Researcher: The target is a STAS domain protein from Methanoregulaceae: MELQCENRGEIRVVRVSGRIDSSNADEFSRDIRRVITGGSRQLLLDFAGVPYINSAGLRAVLVAAKSLKMPGDRCVICGLSPEVKEIFELAGFMNILRTYPSVDDAITHW

The starting antibody Fv, numbered sequentially along each chain, is: VH: QVQLVQSGAEVRKPGASTKVSCKASGYTFTSYTMHWVRQAPGQGLEWMGIIFPLIGEATYAQKLQGRVTMTRDTSTSTVYMELSSLRSEDTAVYYCARQLSRNTRGLLPLAYWGQGTLVTVSS VL: QSVLTQPSSVSGTPGQRVTISCSGSSSNIGRNGVNWYQQLPGTAPKLLIYGNNNRPSGVPDRFSGSKSGTSASLAISGLQSEDEADYYCAAADNNGNTGVFGGGTKLTVL

Predicted structure:
């Protein structure tokens, strides 16, 4: 599992690649937290390279979303595969997270 | 048929705690979020927080942060809301409510509600 | 003192069309879907409208919702005596992780 970051204007885009499972969920959580504590308040998580996520990874995503709680903060997800999208739905994450098919779609509707 | 059945009315003194239960049936318990909403007598609705039963995490309204805890027991399909350091202002009917559907966007489309639990805080 | 502002009361006669307004901000109504609830005396709230203008199954089409900018409106056409109730608007706030309700509107059918 690997993170690559870039900026699209004020939006920090975090491209996530690889499986998120028990072997790396703590690392994933720490890495996302560093992006947020580094001052990024407009966060786009690109999951196009993520074929699988477990409950520990889901917890890390929720913790990230919870930390962006100020007016104007945003945490948006894009690129969910059908399988990972179903996991997000089963966890109830559609209640709290806005999702789009791609980076460009998410930025267009920002 | 979705059903949410809450525990009975309670009377508490200021400074005590209350723990209200909400037993769910008629659906896959871990696949849907559960919210708590309260209503003081003669007042409007106030959102308290949301629990994600699959992972056991919860998020709370900021004004209640530090006094409220939401938990669940997947073996009994039950969620709990505990409110500590009770004040007279906490006198209210407490509702559990489930999201409309797994893929409906937004925090507050709540289609299924428990019957409500009156918690009275009086000295 | 509610984050979302509603009139305290509205009234109408049977057959009329009434509207209930809900005013918010860019952090709630401006970027999140608006939901409406009906509460009959002594009962739990009932979802009438979600995502600005969608009706759940079983809600009559004389109930409709709309949104413009940071304001929303519930319209009830063909007003009936059983519509006498309290009505609440609701939306997510901040990054979609906080729920807010309007103060409620008492509808009286004359």
């Amino acid at each position: 599992m690997e993170l690559q970051c870039e900026n699209r204007g004020e939006i920090r885009v975090v491209r996530v690649s690889g499986r998120i499972d028990s072997s790396n969920a703590d690392e994933f959580s720490r890495d996302i937290r560093r992006v947020i504590t580094g001052g990024s308040r407009q966060l786009l998580l690109d999951f196009a390279g993520v074929p699988y996520i477990n409950s520990a990874g889901l917890r890390a995503v929720l913790v990230a979303a919870k930390s962006l709680k100020m007016p104007g903060d945003r945490c948006v997800i894009c690129g969910l595969s059908p399988e990972v999208k179903e996991i997000f739905e089963l966890a109830g994450f559609m209640n709290i997270l806005r999702t789009y098919p791609s980076v460009d779609d998410a930025i267009t509707h920002w | 048929q979705v059903q949410l059945v809450q525990s009975g009315a309670e009377v508490r003194k200021p400074g005590a705690s209350t723990k209200v239960s909400c037993k769910a049936s008629g659906y896959t318990f871990t696949s849907y979020t559960m919210h708590w909403v309260r209503q003081a007598p003669g007042q409007g609705l106030e959102w308290m927080g949301i629990i994600f039963p699959l992972i056991g995490e919860a998020t709370y309204a900021q004004k209640l942060q530090g006094r409220v805890t939401m938990t669940r027991d997947t073996s009994t399909s039950t969620v709990y809301m505990e409110l500590s350091s009770l004040r007279s202002e906490d006198t209210a009917v407490y509702y559990c409510a489930r999201q409309l559907s797994r893929n409906t966007r937004g925090l507050l489309p709540l289609a299924y509600w428990g019957q409500g639990t009156l918690v009275t805080v009086s000295s | 003192q509610s984050v979302l502002t509603q009139p305290s009361s509205v009234s109408g006669t049977p057959g009329q069309r009434v509207t209930i307004s809900c005013s918010g901000s860019s952090s709630n109504i401006g970027r999140n879907g608006v939901n409406w609830y009906q509460q009959l005396p002594g009962t739990a709230p009932k979802l009438l409208i979600y995502g600005n203008n969608n009706r759940p199954s079983g809600v009559p089409d004389r109930f409709s919702g709309s949104k413009s900018g940071t304001s929303a409106s519930l319209a009830i056409s063909g007003l009936q005596s059983e519509d006498e109730a309290d009505y609440y608007c609701a939306a997510a706030d901040n990054n979609g992780n906080t729920g807010v309700f309007g103060g409620g509107t008492k509808l009286t059918v004359l």

All structures and outcomes here are computed predictions, untested by experiment.

What happens with proline in place of VH Thr33 and valine in place of VH Ile55?

Modeller: The modelled interface deteriorates sharply, with no reliable pose. Thr33 hydrogen-bonded to target Asn95, which proline's side chain cannot do, and Ile55 lay against target Ser55 and Phe93. Either substitution could be responsible.

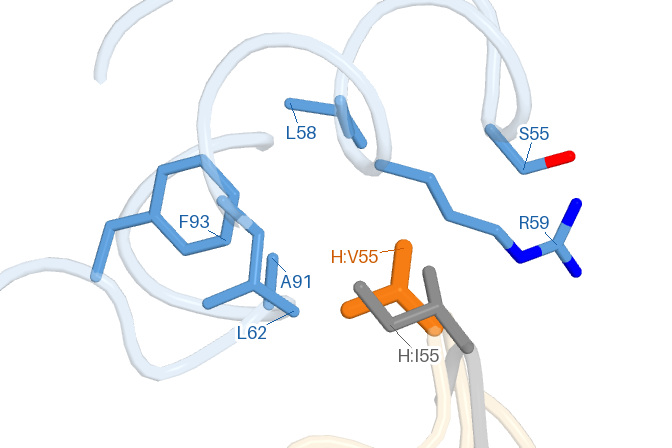
Valine in place of VH Ile55 near target Ser55, Arg59 and Phe93, with the old side chain gray, the new orange and target residues blue. Each close-up shows one of several predicted models, with close polar atoms joined by dashes; the discussion ignores those that don't recur across predictions.

Researcher: And aspartate in place of VH Phe52, with phenylalanine in place of VH Leu107?

Modeller: This is a far poorer predicted binder, with no dependable placement. Phe52 covered target Leu62, Gly92, Phe93 and Ile96, a nonpolar patch unlikely to welcome charge. Leu107's backbone bonded to target Asn95, so both changes are suspect.

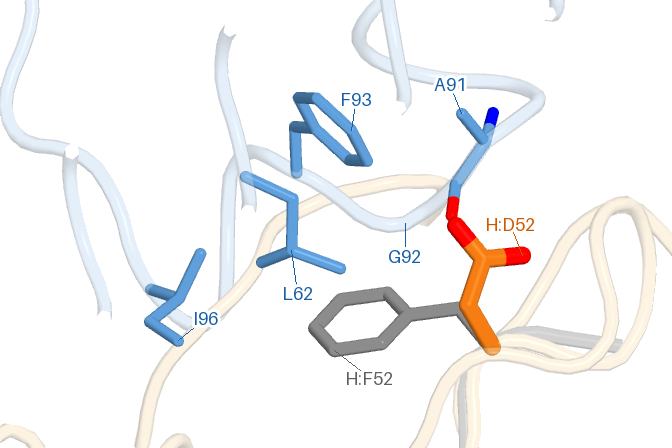
Aspartate in place of VH Phe52, overlaid on the earlier pose near target Leu62, Phe93 and Ile96.

Researcher: What about tyrosine in place of VH Gly106 and alanine in place of VL Gly96?

Modeller: The pair is predicted to be severely damaging, leaving the pose uncertain. Gly106's backbone hydrogen-bonded to target Asn95, while Gly96 grazed target Ile96. Either loop may need glycine's compactness or flexibility.

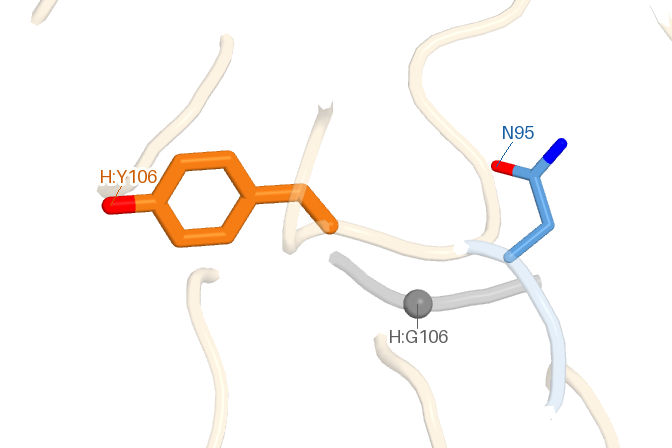
Tyrosine in place of VH Gly106, with target Asn95.

Researcher: Phenylalanine in place of VH Arg105?

Modeller: The modelled interface improves, making this the current lead. In CDR-H3, arginine only brushed target Met94 and Arg98, whereas the ring rests against target Ile96, Leu97 and Arg98. Replacing a like charge with nonpolar surface plausibly helps, although VH Glu57 loses its salt bridge to target Lys66.

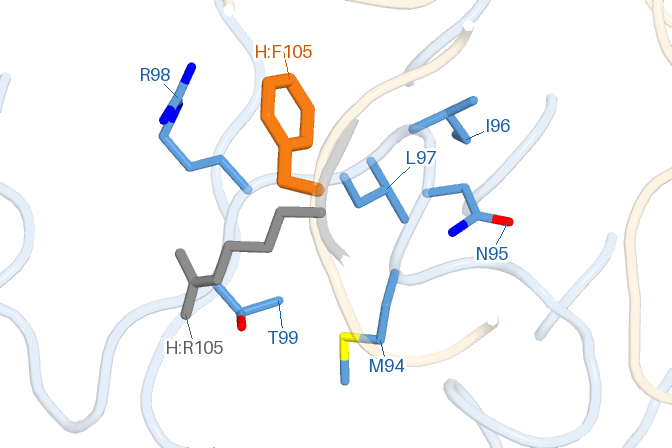
Phenylalanine in place of VH Arg105, with target Ile96, Leu97 and Arg98.

Researcher: Then leucine in place of VH Phe105?

Modeller: That mutant is predicted to bind much more weakly. Leucine retains contact with target Arg98 but loses Ile96 and Leu97, and hydrogen bonds to target Asn95 and Arg98 disappear elsewhere. Hydrophobicity alone seems insufficient without the ring's breadth.

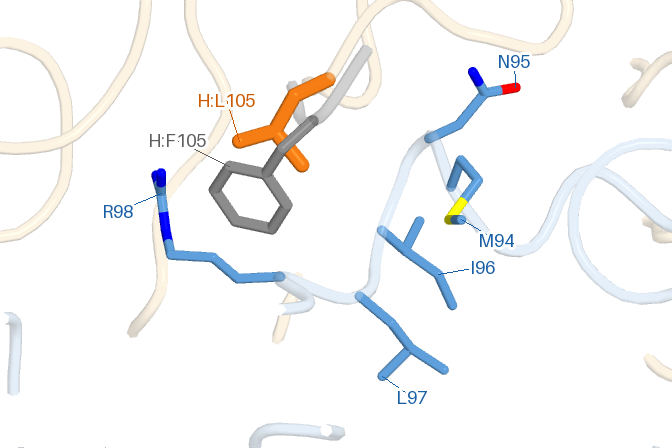
Leucine in place of VH Phe105, with target Ile96, Leu97 and Arg98.

Researcher: Phenylalanine in place of VH Leu107, by itself?

Modeller: The modelled interaction gets far weaker. Leucine skimmed target Asn95 and Ile96; phenylalanine presses against Ile96, while VL Asn94 loses target Met70. The extra bulk may displace neighbouring loops.

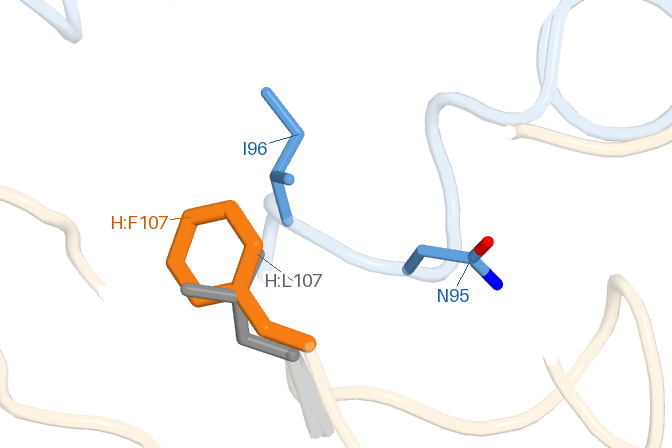
Phenylalanine in place of VH Leu107, with target Asn95 and Ile96.

Researcher: How does tyrosine in place of VL Asn95 fare?

Modeller: It is a much poorer predicted binder. Asparagine lay against target Arg74 and Cys75, hydrogen-bonding to the latter's backbone. Tyrosine meets target Pro71 instead, and VL Asn94 loses target Lys69, suggesting that CDR-L3 sits differently.

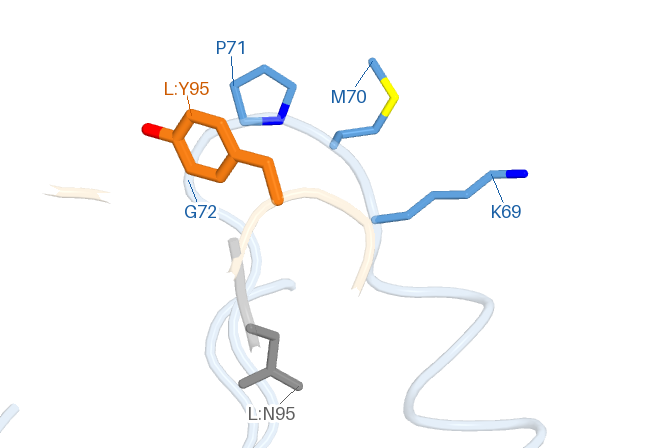
Tyrosine in place of VL Asn95 near target Lys69 and Pro71, with the old binder overlaid on the new pose.

Researcher: Lysine in place of VH Glu57?

Modeller: Predicted binding is far weaker, and no convincing pose emerges. Glutamate touched target Leu62 and formed a salt bridge with target Arg59. Reversing the charge probably turns that attraction into repulsion.

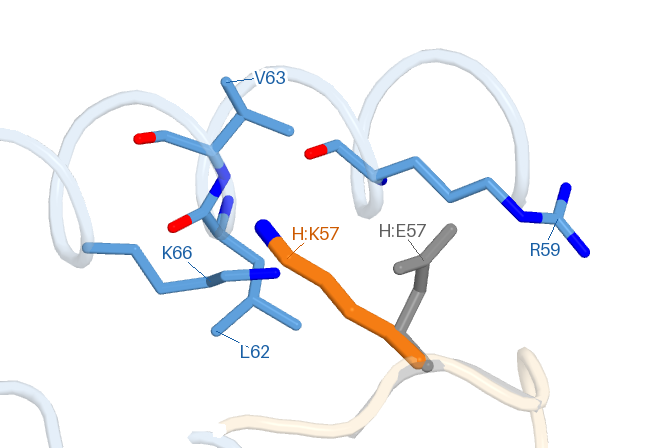
Lysine in place of VH Glu57, overlaid on the earlier pose near target Arg59 and Lys66.

Researcher: What about glycine in place of VH Ser31, with phenylalanine in place of VH Glu57?

Modeller: The modelled interface deteriorates greatly. Glycine, like serine, hardly reaches the target. Phenylalanine contacts target Arg59, Leu62 and Val63 but cannot form the salt bridge, and VH Ala58 loses its backbone bond to target Lys66. The missing charge may matter, though both substitutions could contribute.

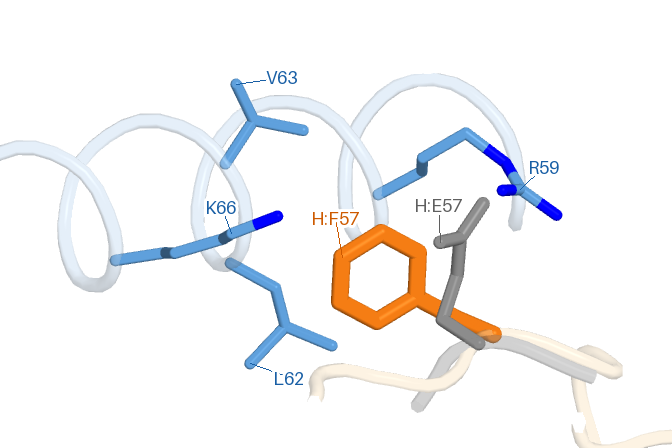
Phenylalanine in place of VH Glu57, with target Arg59, Leu62, Val63 and Lys66.

Researcher: Phenylalanine in place of VH Asn103?

Modeller: This is predicted to be highly damaging, with no trustworthy pose. Asparagine sat against target Glu89, whose charge probably suits a small polar neighbour better than a bulky ring.

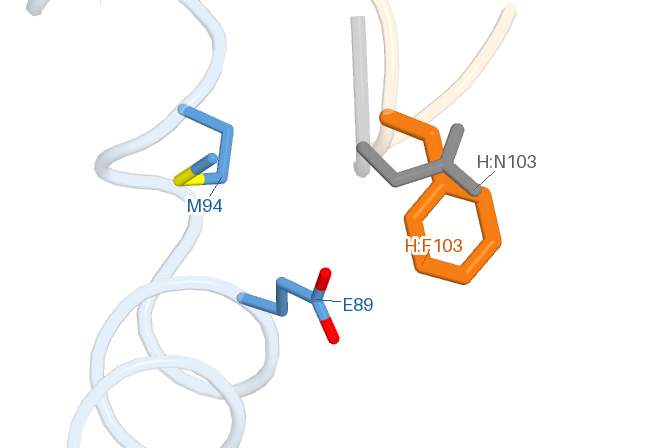
Phenylalanine in place of VH Asn103, with target Glu89 and Met94.

Researcher: And isoleucine in place of VL Ser27, with leucine in place of VL Asn97?

Modeller: This mutant is predicted to bind more tightly and becomes the current lead. Serine had no lasting contact, whereas isoleucine reaches target Pro71. Leucine trades asparagine's hydrogen bond to the target Ala65 backbone for packing against target Ala65, Lys66 and Ile96. Added nonpolar contact apparently outweighs hydrogen bonds lost here and elsewhere, but neither substitution can be credited alone.

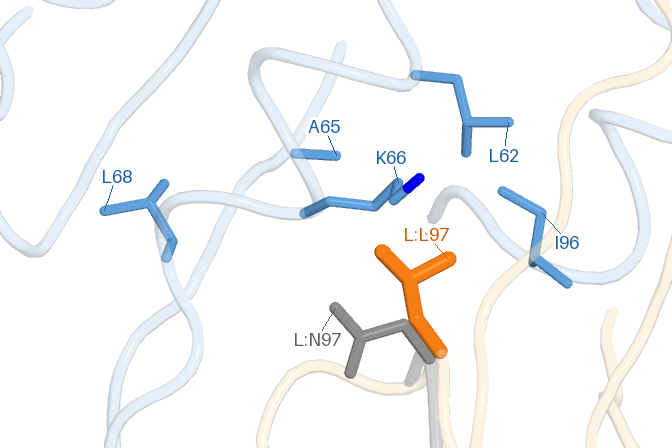
Leucine in place of VL Asn97, with target Ala65, Lys66 and Ile96.

Researcher: Glycine in place of VH Ser31, on its own?

Modeller: The modelled interaction gets weaker. Both residues only skim target Glu89 and Leu90, though the faint contact with Gly92 goes, as does VL Arg31's bond to the target Asp73 backbone. The local contacts offer little explanation.

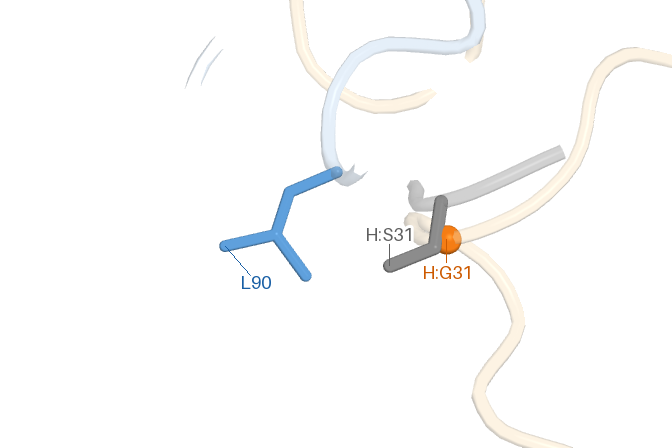
Glycine in place of VH Ser31, with target Leu90.

Researcher: Tyrosine in place of VH Arg102?

Modeller: That gives a poorer predicted binder. Arginine lay against target Glu89, while tyrosine merely grazes target Glu89, Met94 and Asn95. A long, positive side chain probably suits this acidic spot better.

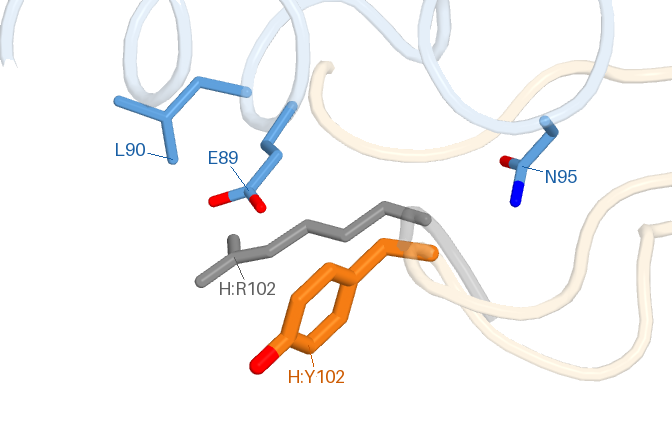
Tyrosine in place of VH Arg102, with target Glu89, Leu90 and Asn95.

Researcher: What does tyrosine in place of VL Asn95 do in the current lead?

Modeller: The modelled interface deteriorates, though less severely than before. Asparagine here bonded to the backbone of target Ala65 and Leu68. Tyrosine lies along target Asp73, Arg74 and Cys75, bonding to Asp73's backbone, while VL Arg31 loses its own bond there. The smaller amide seems to fit better in both settings.

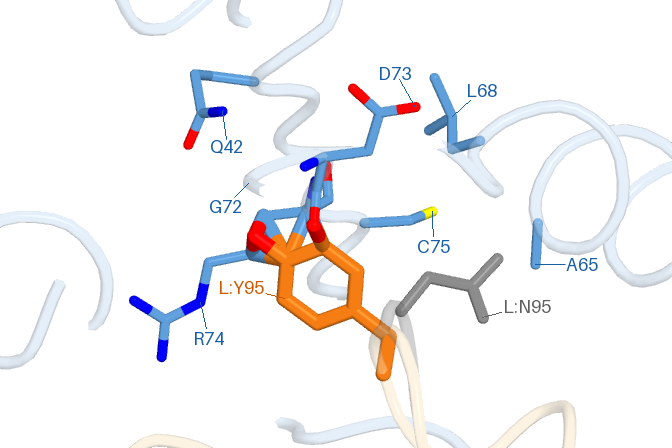
Tyrosine in place of VL Asn95, with target Ala65, Leu68, Asp73, Arg74 and Cys75.

Researcher: Tyrosine in place of VL Leu97?

Modeller: Predicted binding becomes much weaker. Tyrosine keeps leucine's contacts with target Ala65 and Ile96 but loses Lys66. A rigid ring may fit poorly against this helix.

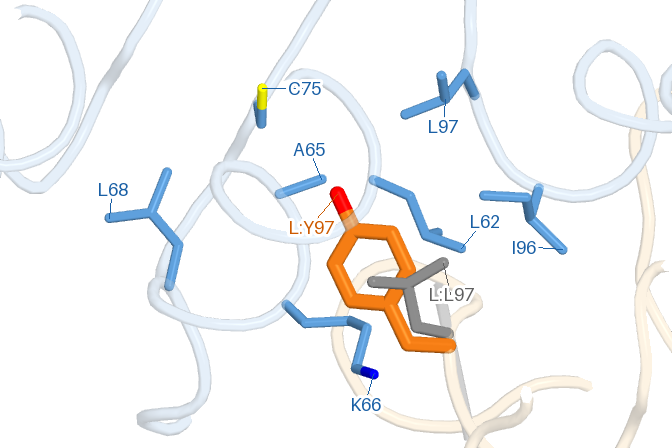
Tyrosine in place of VL Leu97, with target Ala65, Lys66 and Ile96.

Researcher: Aspartate in place of VL Asn32?

Modeller: This is predicted to be advantageous, and the mutant becomes the current lead. Asparagine had only marginal contact with target Arg98; aspartate forms a salt bridge, likely helping by adding complementary charge without bulk. VH Phe105 also gains contact with target Asn95, while VL Asn95 loses its bond to target Ala65.

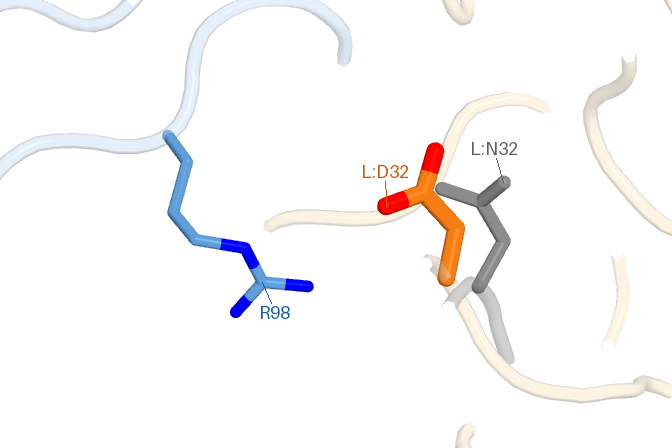
Aspartate in place of VL Asn32, with target Arg98.

Researcher: Glutamine in place of VH Phe52?

Modeller: The modelled interaction gets far weaker. Glutamine bonds to the target Ala91 backbone but gives up the ring's packing on target Leu62, Gly92, Phe93 and Ile96. VH Ile55 and Glu57 also lose contacts with target Arg59, suggesting that the ring anchors CDR-H2.

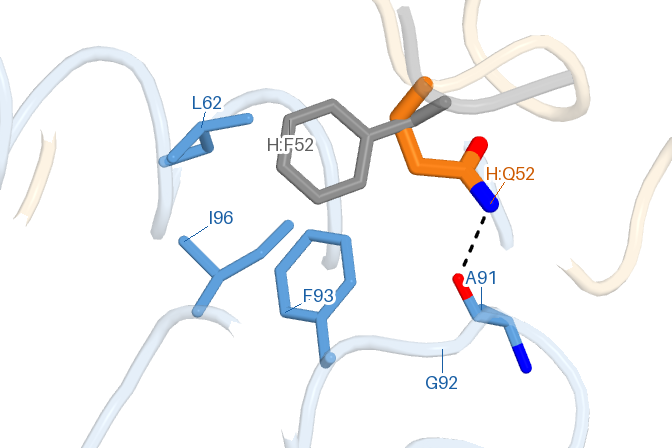
Glutamine in place of VH Phe52, with target Leu62, Ala91, Phe93 and Ile96.

Researcher: Which design is best overall?

Modeller: The current lead, carrying VH Phe105 and VL Ile27, Asp32 and Leu97. It is a far better predicted binder than the start, with a confidently modelled interface: VH: QVQLVQSGAEVRKPGASTKVSCKASGYTFTSYTMHWVRQAPGQGLEWMGIIFPLIGEATYAQKLQGRVTMTRDTSTSTVYMELSSLRSEDTAVYYCARQLSRNTFGLLPLAYWGQGTLVTVSS VL: QSVLTQPSSVSGTPGQRVTISCSGSSINIGRDGVNWYQQLPGTAPKLLIYGNNNRPSGVPDRFSGSKSGTSASLAISGLQSEDEADYYCAAADNNGLTGVFGGGTKLTVL

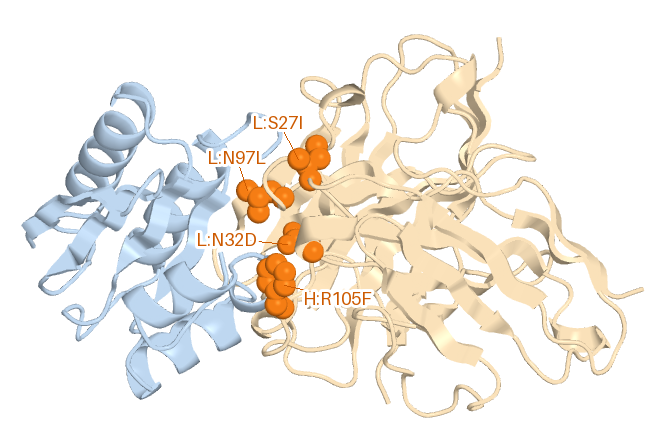
The final complex, with the target pale blue, the binder pale orange and side chains that differ from the start as orange spheres.

Researcher: What does this target want from a binder?

Modeller: The predictions favor phenylalanine at VH 52, over target Leu62, Phe93 and Ile96, and at VH 105, along target Ile96 to Arg98. They favor aliphatic side chains at VL 27 and 97 as a pair, facing target Pro71 and Ala65 respectively.

They also favor complementary charges: VH Glu57 against target Arg59, VL Asp32 against target Arg98, and VH Arg102 beside target Glu89. VH Asn103 and VL Asn95 do best staying small and polar, and the CDR-H3 backbone around VH Gly106 and Leu107 supplies hydrogen bonds to target Asn95.

They argue against polar replacements for VH Phe52, leucine at VH 105, positive charge at VH 57, glycine at VH 31, and aromatic rings at VH 102, 103 and 107 or VL 95 and 97.